The target is an Hpt domain-containing protein: MSTALASLKADFAATIGSVLNLDTMERLLEDTSIDFLPSLIEVFEAESAQRVENIQKNLAEKDYAALSVEAHSLKGTSATFGAEALRSLSEKIEKSAKTGDYDLVDSLVPEVPAKLEAVLDALQQFSAKLNA

The starting nanobody, numbered sequentially along its chain: EVQLVESGGRLVRTGGSLRLSCAASGFSVSSYDMGWFRQAPGKEREVVAAIIADRDITTHASFVKGRFTISRDNAKNTVYLQMNSLKPEDTAVYYCAAYDIFRVGRESGVYYWGQGTQVTVSS

This is the structural model for those sequences.
Amino acid sequence: MSTALASLKADFAATIGSVLNLDTMERLLEDTSIDFLPSLIEVFEAESAQRVENIQKNLAEKDYAALSVEAHSLKGTSATFGAEALRSLSEKIEKSAKTGDYDLVDSLVPEVPAKLEAVLDALQQFSAKLNA
Amino acid sequence: EVQLVESGGRLVRTGGSLRLSCAASGFSVSSYDMGWFRQAPGKEREVVAAIIADRDITTHASFVKGRFTISRDNAKNTVYLQMNSLKPEDTAVYYCAAYDIFRVGRESGVYYWGQGTQVTVSS
């Protein structure tokens, strides 16, 4: 493990550790490399933005089957980055849509944009420190 | 049988351009994230560029950004890497892969590898 990784983990514990699991991010960096991780974050930003847009459209159209598929995907990518709050929210949305608890889906979907924004901000901070 | 066959690697001068092709058989290139990797002598294999399954979202490693472009032609079941402004440090064997981008950097995230095509950039 590089000294840069250990230093970044210590620096982030008090700032972004409540949003991203830093052990997960450390392993992701080891598996991906410092040269490609910003690119992976960029893909996540683009893909997650589209998924949130799709979830909102599916809700408006009452297409809960499609909504559940999008939530499942967001759950998976959130897990990759250790974004537990977004992962857990996505899981609840997926399950509620599958079981017909549509009132719960309606109440949970509005939370998604703010939680995604927190994840993206944390990822940008992590990436910025790697490049500094 | 699944196969990825790279072609187009050759010797080029510094500043030159080259396009690599990766022809797939046995699966659709739109069904997986597709990537180009490279391995220079004495170095580990590294990801160069990727394109997302079912979408035209692309990304590139920082060391090639602005110079290389990945693309996909679903009708030909082929992925391309356009390489411009080539430098001697781009000399490597280039591999095409079908994989899961969110497991990037791990060989366990690659479902299929091509055999590689040599690119050599002379001074």

All structures and binding effects here were computed, and none should be taken as an experimental finding.

The first variant put phenylalanine in place of the binder's Arg55, a CDR2 residue that grazed target Glu47 and Gln50, and leucine in place of Val104, a CDR3 residue touching target Thr32 and Phe36. Were the binder to take on both, the predicted result would be a loss of binding. No reliable bound structure emerged to explain why, and the starting design remained the current lead.

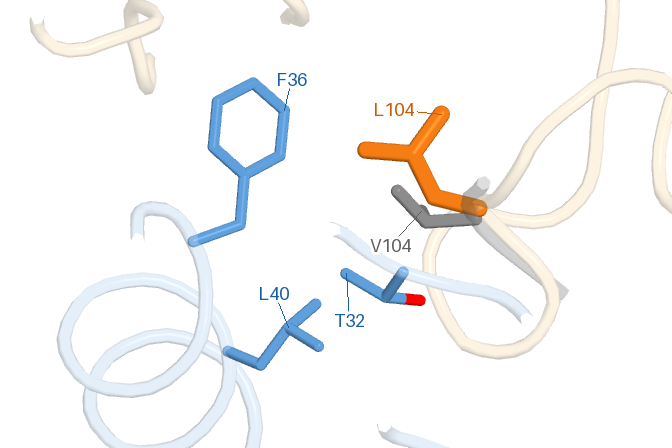
Leucine in place of Val104 near target Thr32, Phe36 and Leu40, with the old side chain gray, the new orange and target residues blue. Here and below, any dashes link polar atoms that lie close in one sampled model; the text counts only contacts that most of the models share.

Phenylalanine in place of Arg55 came again, now with leucine in place of Ile52, which rested against target Val43. This CDR2 pair greatly strengthened the modelled interaction and became the current lead. Leu52 reached target Val43 and Glu47, Phe55 lay against target Glu47, Gln50 and Arg51, and binder Asp54 gained a salt bridge to that arginine. A neutral ring probably suited those long side chains better than another positive charge, though neither swap was tested alone.

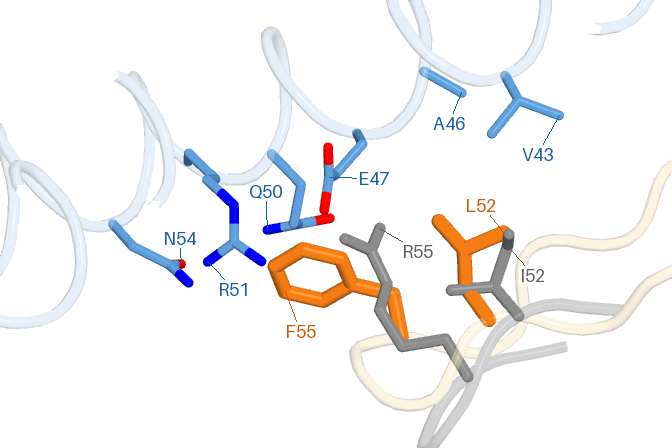
Phenylalanine in place of Arg55 and leucine in place of Ile52, near target Val43, Glu47, Gln50 and Arg51.

Next came isoleucine in place of Phe102, whose CDR3 ring sat among target Leu40, Val43, Phe44, Glu47, Thr77, Thr80 and Phe81. This variant was predicted to be a far weaker binder than the current lead. Its placement was uncertain, but a shorter, branched side chain probably filled this largely hydrophobic pocket poorly.

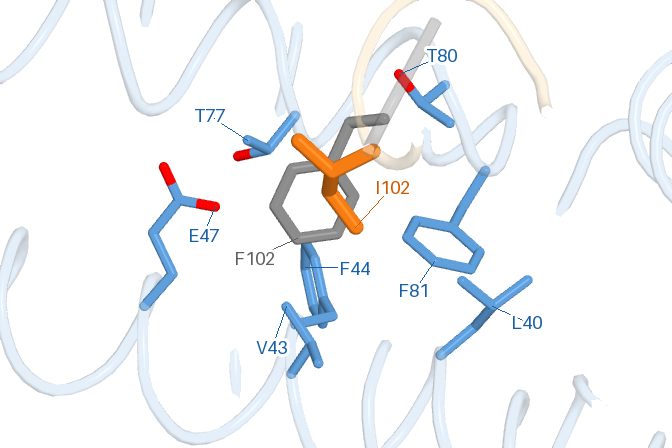
Isoleucine in place of Phe102, among target Leu40, Phe44 and Phe81.

Glycine in place of Asp56 removed a CDR2 side chain with no consistent target contact. Given this swap, the variant was expected to roughly equal the current lead, and it was not kept. Glycine made no lasting contact either. Binder Ile57, Thr59 and His60 lost some contacts, apparently at little cost.

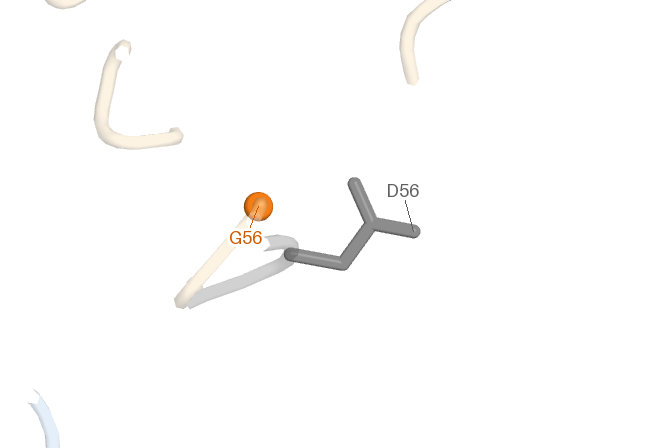
Glycine in place of Asp56, with no target residue near enough to draw.

Phenylalanine in place of Leu52 and tryptophan in place of Phe55 enlarged two residues that together covered target Val43, Glu47, Gln50 and Arg51. The predicted verdict was a large loss. The binder shifted, bringing Phe52 against target Ser39, Leu40 and Val43, and Trp55 against target Ala46 and Glu47. Binder Asp54 lost its salt bridge. The combined bulk may not have fitted the earlier arrangement.

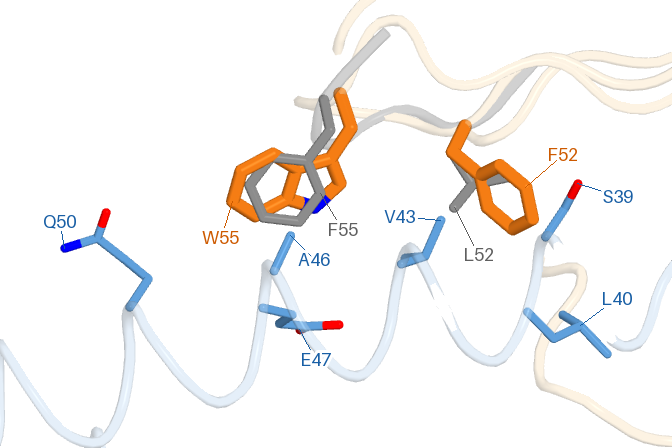
Tryptophan in place of Phe55 and phenylalanine in place of Leu52, near target Val43 and Glu47, with the old binder overlaid on the new pose.

Tryptophan in place of Phe102 changed the ring held between target Leu40, Phe44 and Phe81. Were the binder to adopt it, predicted binding would hardly change, so Phe102 stayed. Tryptophan kept most pocket contacts, though not those with target Thr80, suggesting that another large aromatic could do much the same job.

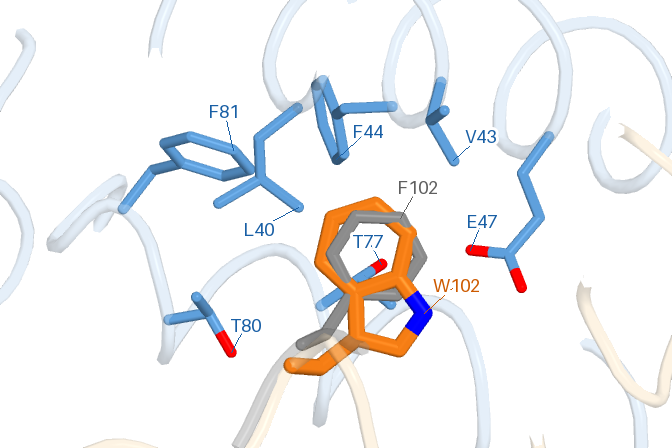
Tryptophan in place of Phe102, among target Leu40, Phe44, Thr80 and Phe81.

Leucine in place of Phe55, the ring on target Glu47, Gln50 and Arg51, was paired with serine in place of Gly105, which brushed target Asp31 from CDR3. Together they weakened the computed interaction and were dropped. Both new residues kept the same neighbors, so the contacts did not explain the loss.

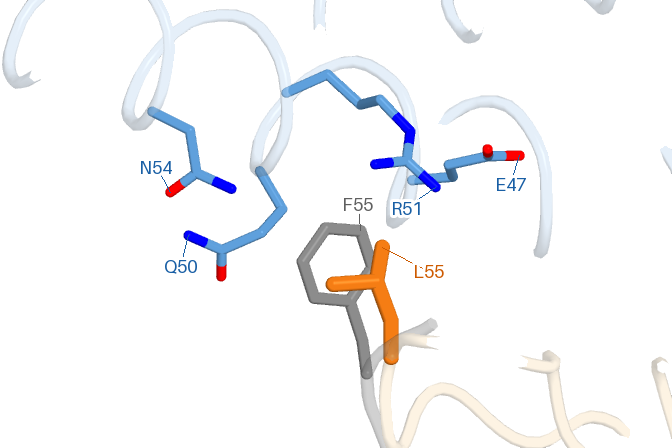
Leucine in place of Phe55, beside target Glu47, Gln50 and Arg51.

Threonine in place of Leu52 shortened a side chain lying against target Val43 and Glu47. This variant was a stronger predicted binder than the current lead and replaced it. Yet Thr52 only skimmed those residues, and binder Phe102 lost contact with target Glu47. The contacts offered no clear reason, although a small polar group may sit more comfortably beside a carboxylate.

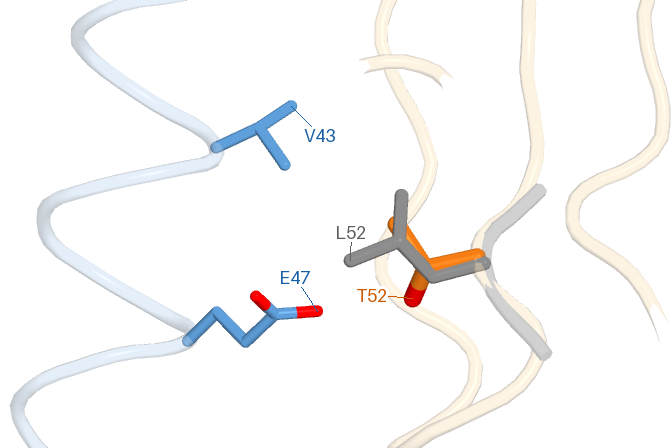
Threonine in place of Leu52, beside target Val43 and Glu47.

The next variant carried valine in place of Phe55 and glutamate in place of Ile57. Both old CDR2 residues touched target Glu47, and Ile57 also met target Val43 and Ala46. Given these swaps, binding was expected to fall far short of the current lead. No dependable pose was found. Losing the ring and bringing a negative charge near target Glu47 were both plausible causes.

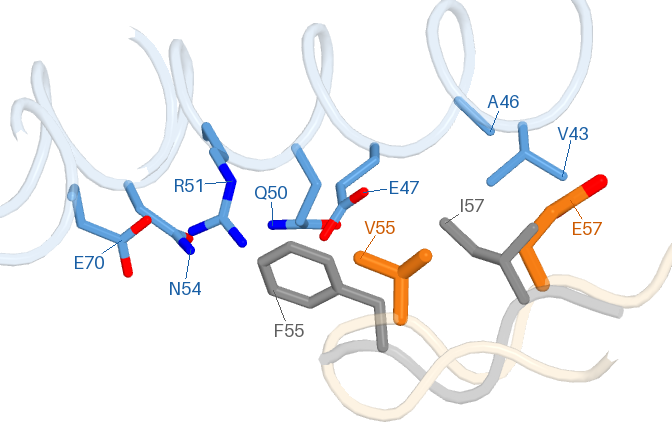
Valine in place of Phe55 and glutamate in place of Ile57, near target Val43, Glu47 and Arg51.

Threonine in place of Ile57, on that same patch, came with leucine in place of Arg106, a CDR3 residue by then without a stable target contact. The computed verdict was a gain, making this the current lead. Thr57 stayed against target Val43, and both it and binder Thr52 now hydrogen-bonded to target Glu47. Binder Ser62 also gained a backbone hydrogen bond to target Asp35. Since Leu106 made no lasting contact, the hydroxyls offered the likelier explanation, but the swaps were not separated.

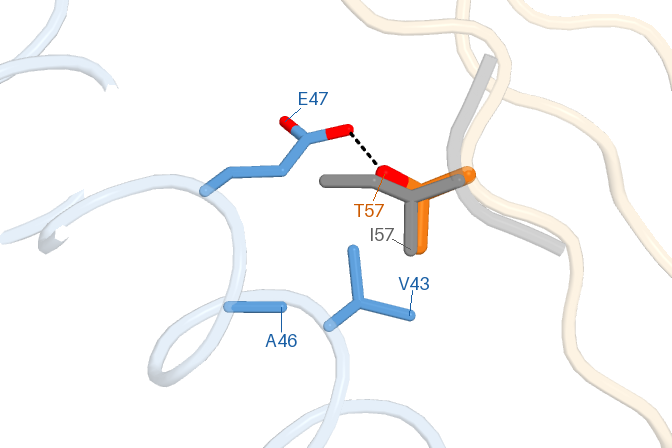
Threonine in place of Ile57, beside target Val43, Ala46 and Glu47.

Leucine in place of Phe55 and serine in place of Gly105 were then repeated on this background, where the ring still covered target Glu47, Gln50 and Arg51 and the glycine grazed target Asp31. Taking them on would, by prediction, reduce binding. Leu55 kept the ring's partners, while Ser105 held no steady contact. Leucine may cover that surface less fully, though serine could share the blame.

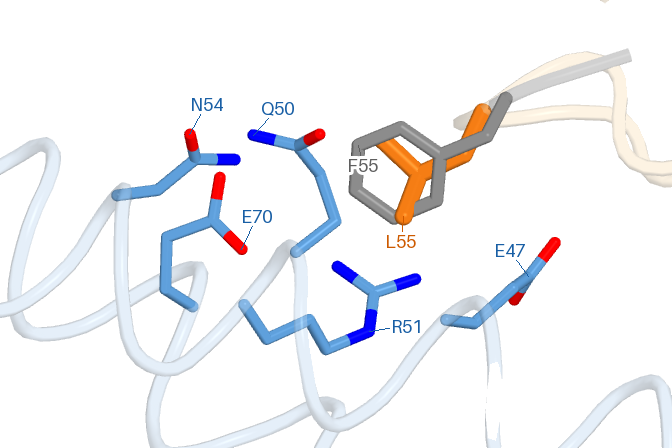
Leucine in place of Phe55, near target Glu47, Gln50, Arg51 and Glu70.

Lysine in place of Thr57 removed a hydroxyl bonded to target Glu47, while isoleucine in place of Phe102 removed the ring beside target Phe44 and Phe81. The pair severely weakened the predicted interaction and gave no trustworthy structure. Isoleucine alone had already been very costly, so little could be concluded about lysine.

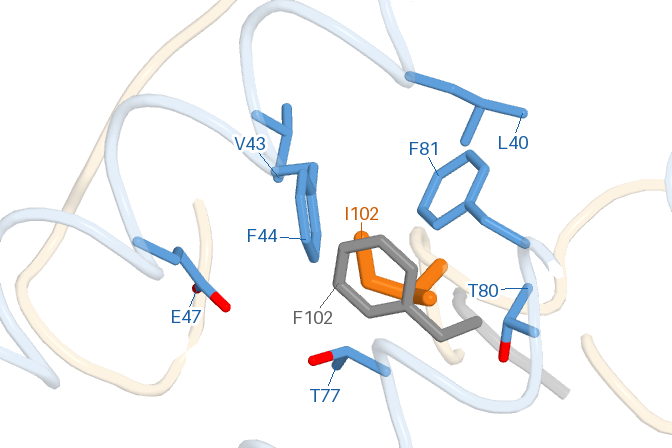
Isoleucine in place of Phe102, near target Phe44, Thr77 and Phe81.

In CDR3, aspartate went in place of Ile101, which touched target Phe36 and Leu40, and proline in place of Val104, which now touched target Leu28, Asp31 and Thr32. This variant was modelled as a far weaker binder than the current lead. The pose moved, Asp101 found no stable partner, Pro104 only brushed target Leu40, and binder Phe102 lost target Phe44 and Phe81. A charge facing hydrophobic residues, a constrained backbone, or both may have displaced the loop.

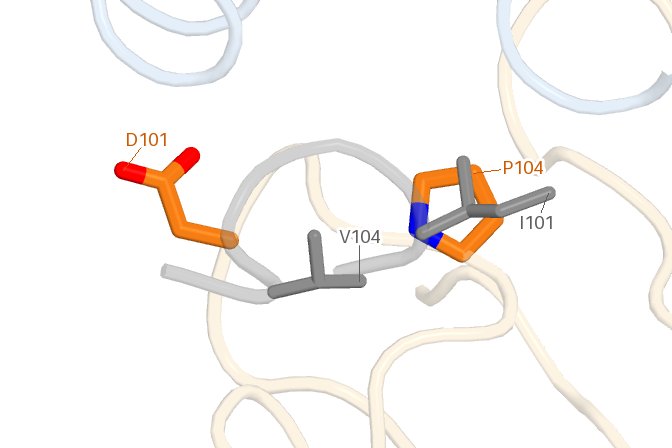
Proline in place of Val104 and aspartate in place of Ile101, with the old binder overlaid on the new pose and no target residue near enough to draw.

Methionine in place of Phe102, in the target's pocket, accompanied glutamate in place of Gly105, beside target Asp31. Given both, the variant was expected to fall short of the current lead. Met102 retained target Val43, Phe44 and Phe81 but lost Leu40, Thr77 and Thr80, while Glu105 barely reached target Asp31. Incomplete filling of the pocket seemed likely, perhaps compounded by the neighboring negative charges.

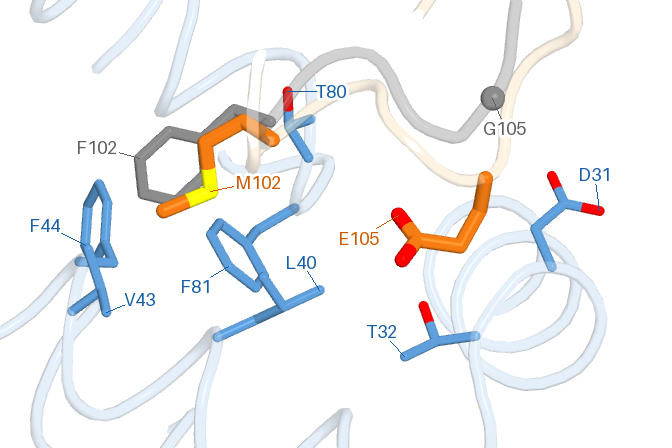
Methionine in place of Phe102 and glutamate in place of Gly105, near target Asp31, Phe44 and Phe81.

Arginine in place of Phe55 and isoleucine in place of Thr57 restored the starting residues at two positions touching target Glu47. The verdict was a large predicted loss. Arg55 touched target Gln50 but sat near the like charge of target Arg51, which lost its salt bridge to binder Asp54. Ile57 regained its old contacts, and the threonine hydrogen bonds to target Glu47 disappeared. Repulsion and lost polar contacts probably both mattered.

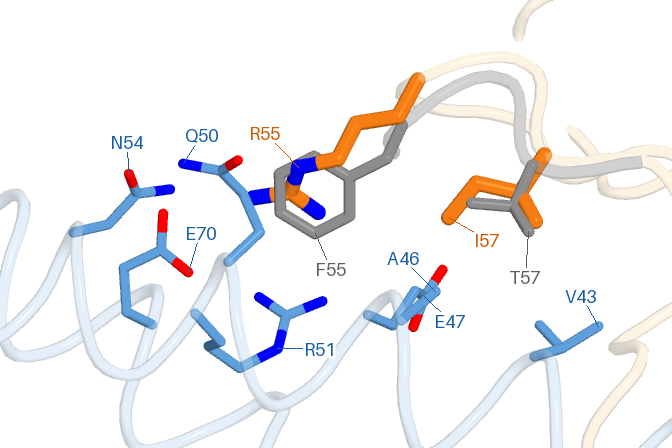
Arginine in place of Phe55 and isoleucine in place of Thr57, near target Glu47, Gln50 and Arg51.

Serine in place of Thr59, a CDR2 residue against target Phe36, Ser39 and Val43, was combined with lysine in place of the pocket-filling Phe102. Were the binder to accept these, a loss of binding would be expected. Ser59 gave up target Val43 and a hydrogen bond to the backbone of target Ser39. Lys102 kept the backbone hydrogen bond to target Thr80 but lay against target Gly76 and Thr77, perhaps because its charge disfavored the hydrophobic pocket.

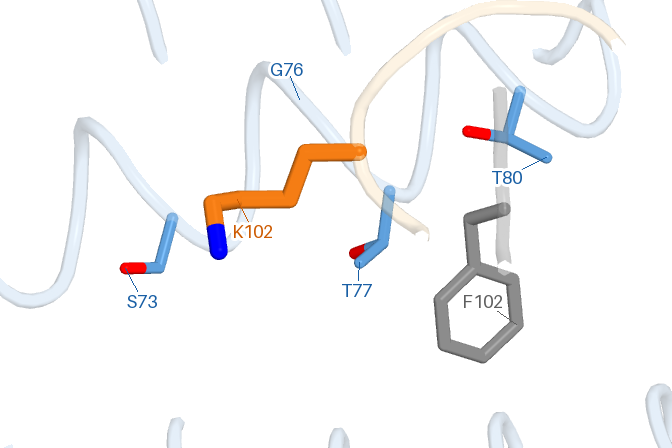
Lysine in place of Phe102, near target Gly76, Thr77 and Thr80, with the old binder overlaid on the new pose.

Asparagine in place of Phe55 changed the residue covering target Glu47, Gln50 and Arg51, and leucine in place of Gly105 added a side chain near target Asp31. They sharply weakened the computed interaction. Without a credible pose, the missing ring and a crowded loop remained only possible explanations.

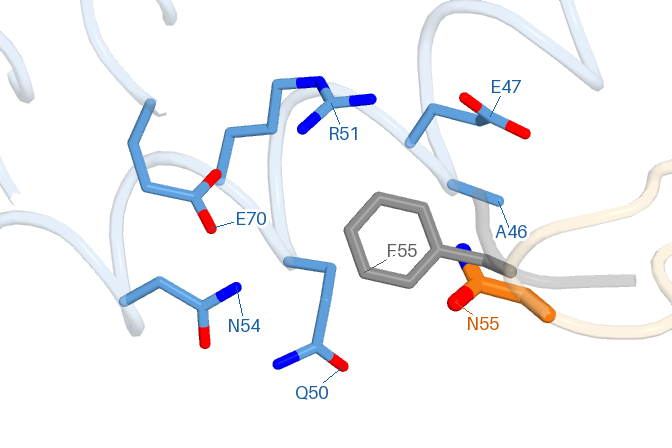
Asparagine in place of Phe55, near target Glu47, Gln50 and Arg51.

Arginine in place of Phe55 was also paired with tyrosine in place of Phe102, altering the residues against target Arg51 and Phe44, respectively. The variant was predicted to bind far more weakly than the current lead. Arg55 formed a salt bridge with target Glu70 but again approached target Arg51, while Tyr102 kept most pocket contacts and lost target Val43 and the backbone hydrogen bond to target Thr80. Charge repulsion was a plausible cause, and tyrosine's share was unresolved.

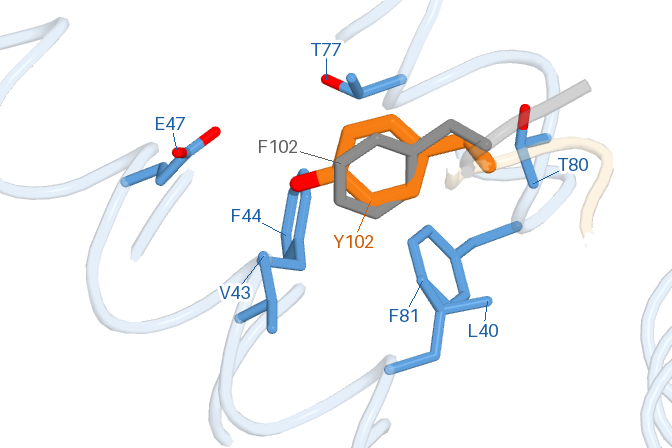
Tyrosine in place of Phe102, among target Leu40, Phe44, Thr80 and Phe81.

The best design overall carried threonine in place of Ile52, phenylalanine in place of Arg55, threonine in place of Ile57 and leucine in place of Arg106. It had a confidently modelled interface and was predicted to bind far better than the start.

Its sequence was: EVQLVESGGRLVRTGGSLRLSCAASGFSVSSYDMGWFRQAPGKEREVVAAITADFDTTTHASFVKGRFTISRDNAKNTVYLQMNSLKPEDTAVYYCAAYDIFRVGLESGVYYWGQGTQVTVSS

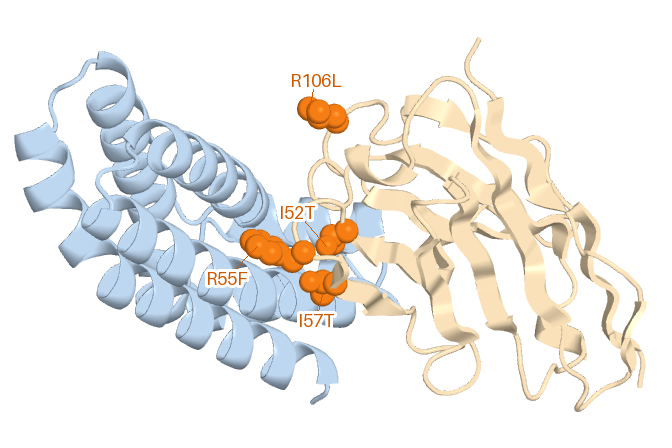
The final complex, with the target pale blue, the binder pale orange and side chains that differ from the start as orange spheres.

Against this target, the predictions favored two aromatic anchors on the binder. Position 102 took phenylalanine or tryptophan in the pocket around target Leu40, Phe44 and Phe81, and position 55 did best with phenylalanine across target Glu47, Gln50 and Arg51. They also favored small hydroxyl side chains at binder positions 52 and 57, bonded to target Glu47, alongside binder Asp54 paired with target Arg51. Hydrophobic binder residues Ile101 and Val104 supported this core, as did Thr59 and framework contacts with target Asp35, Phe36, Ser39 and Glu42, though their separate contributions were untested.

The clearest thing to avoid was isoleucine at binder position 102. On the less direct evidence of paired swaps, the predictions also disfavored methionine or lysine there, a positive charge or smaller side chain at 55, extra bulk at 52 and 55 together, charges at 57 or 101, and replacements for Val104 or Gly105.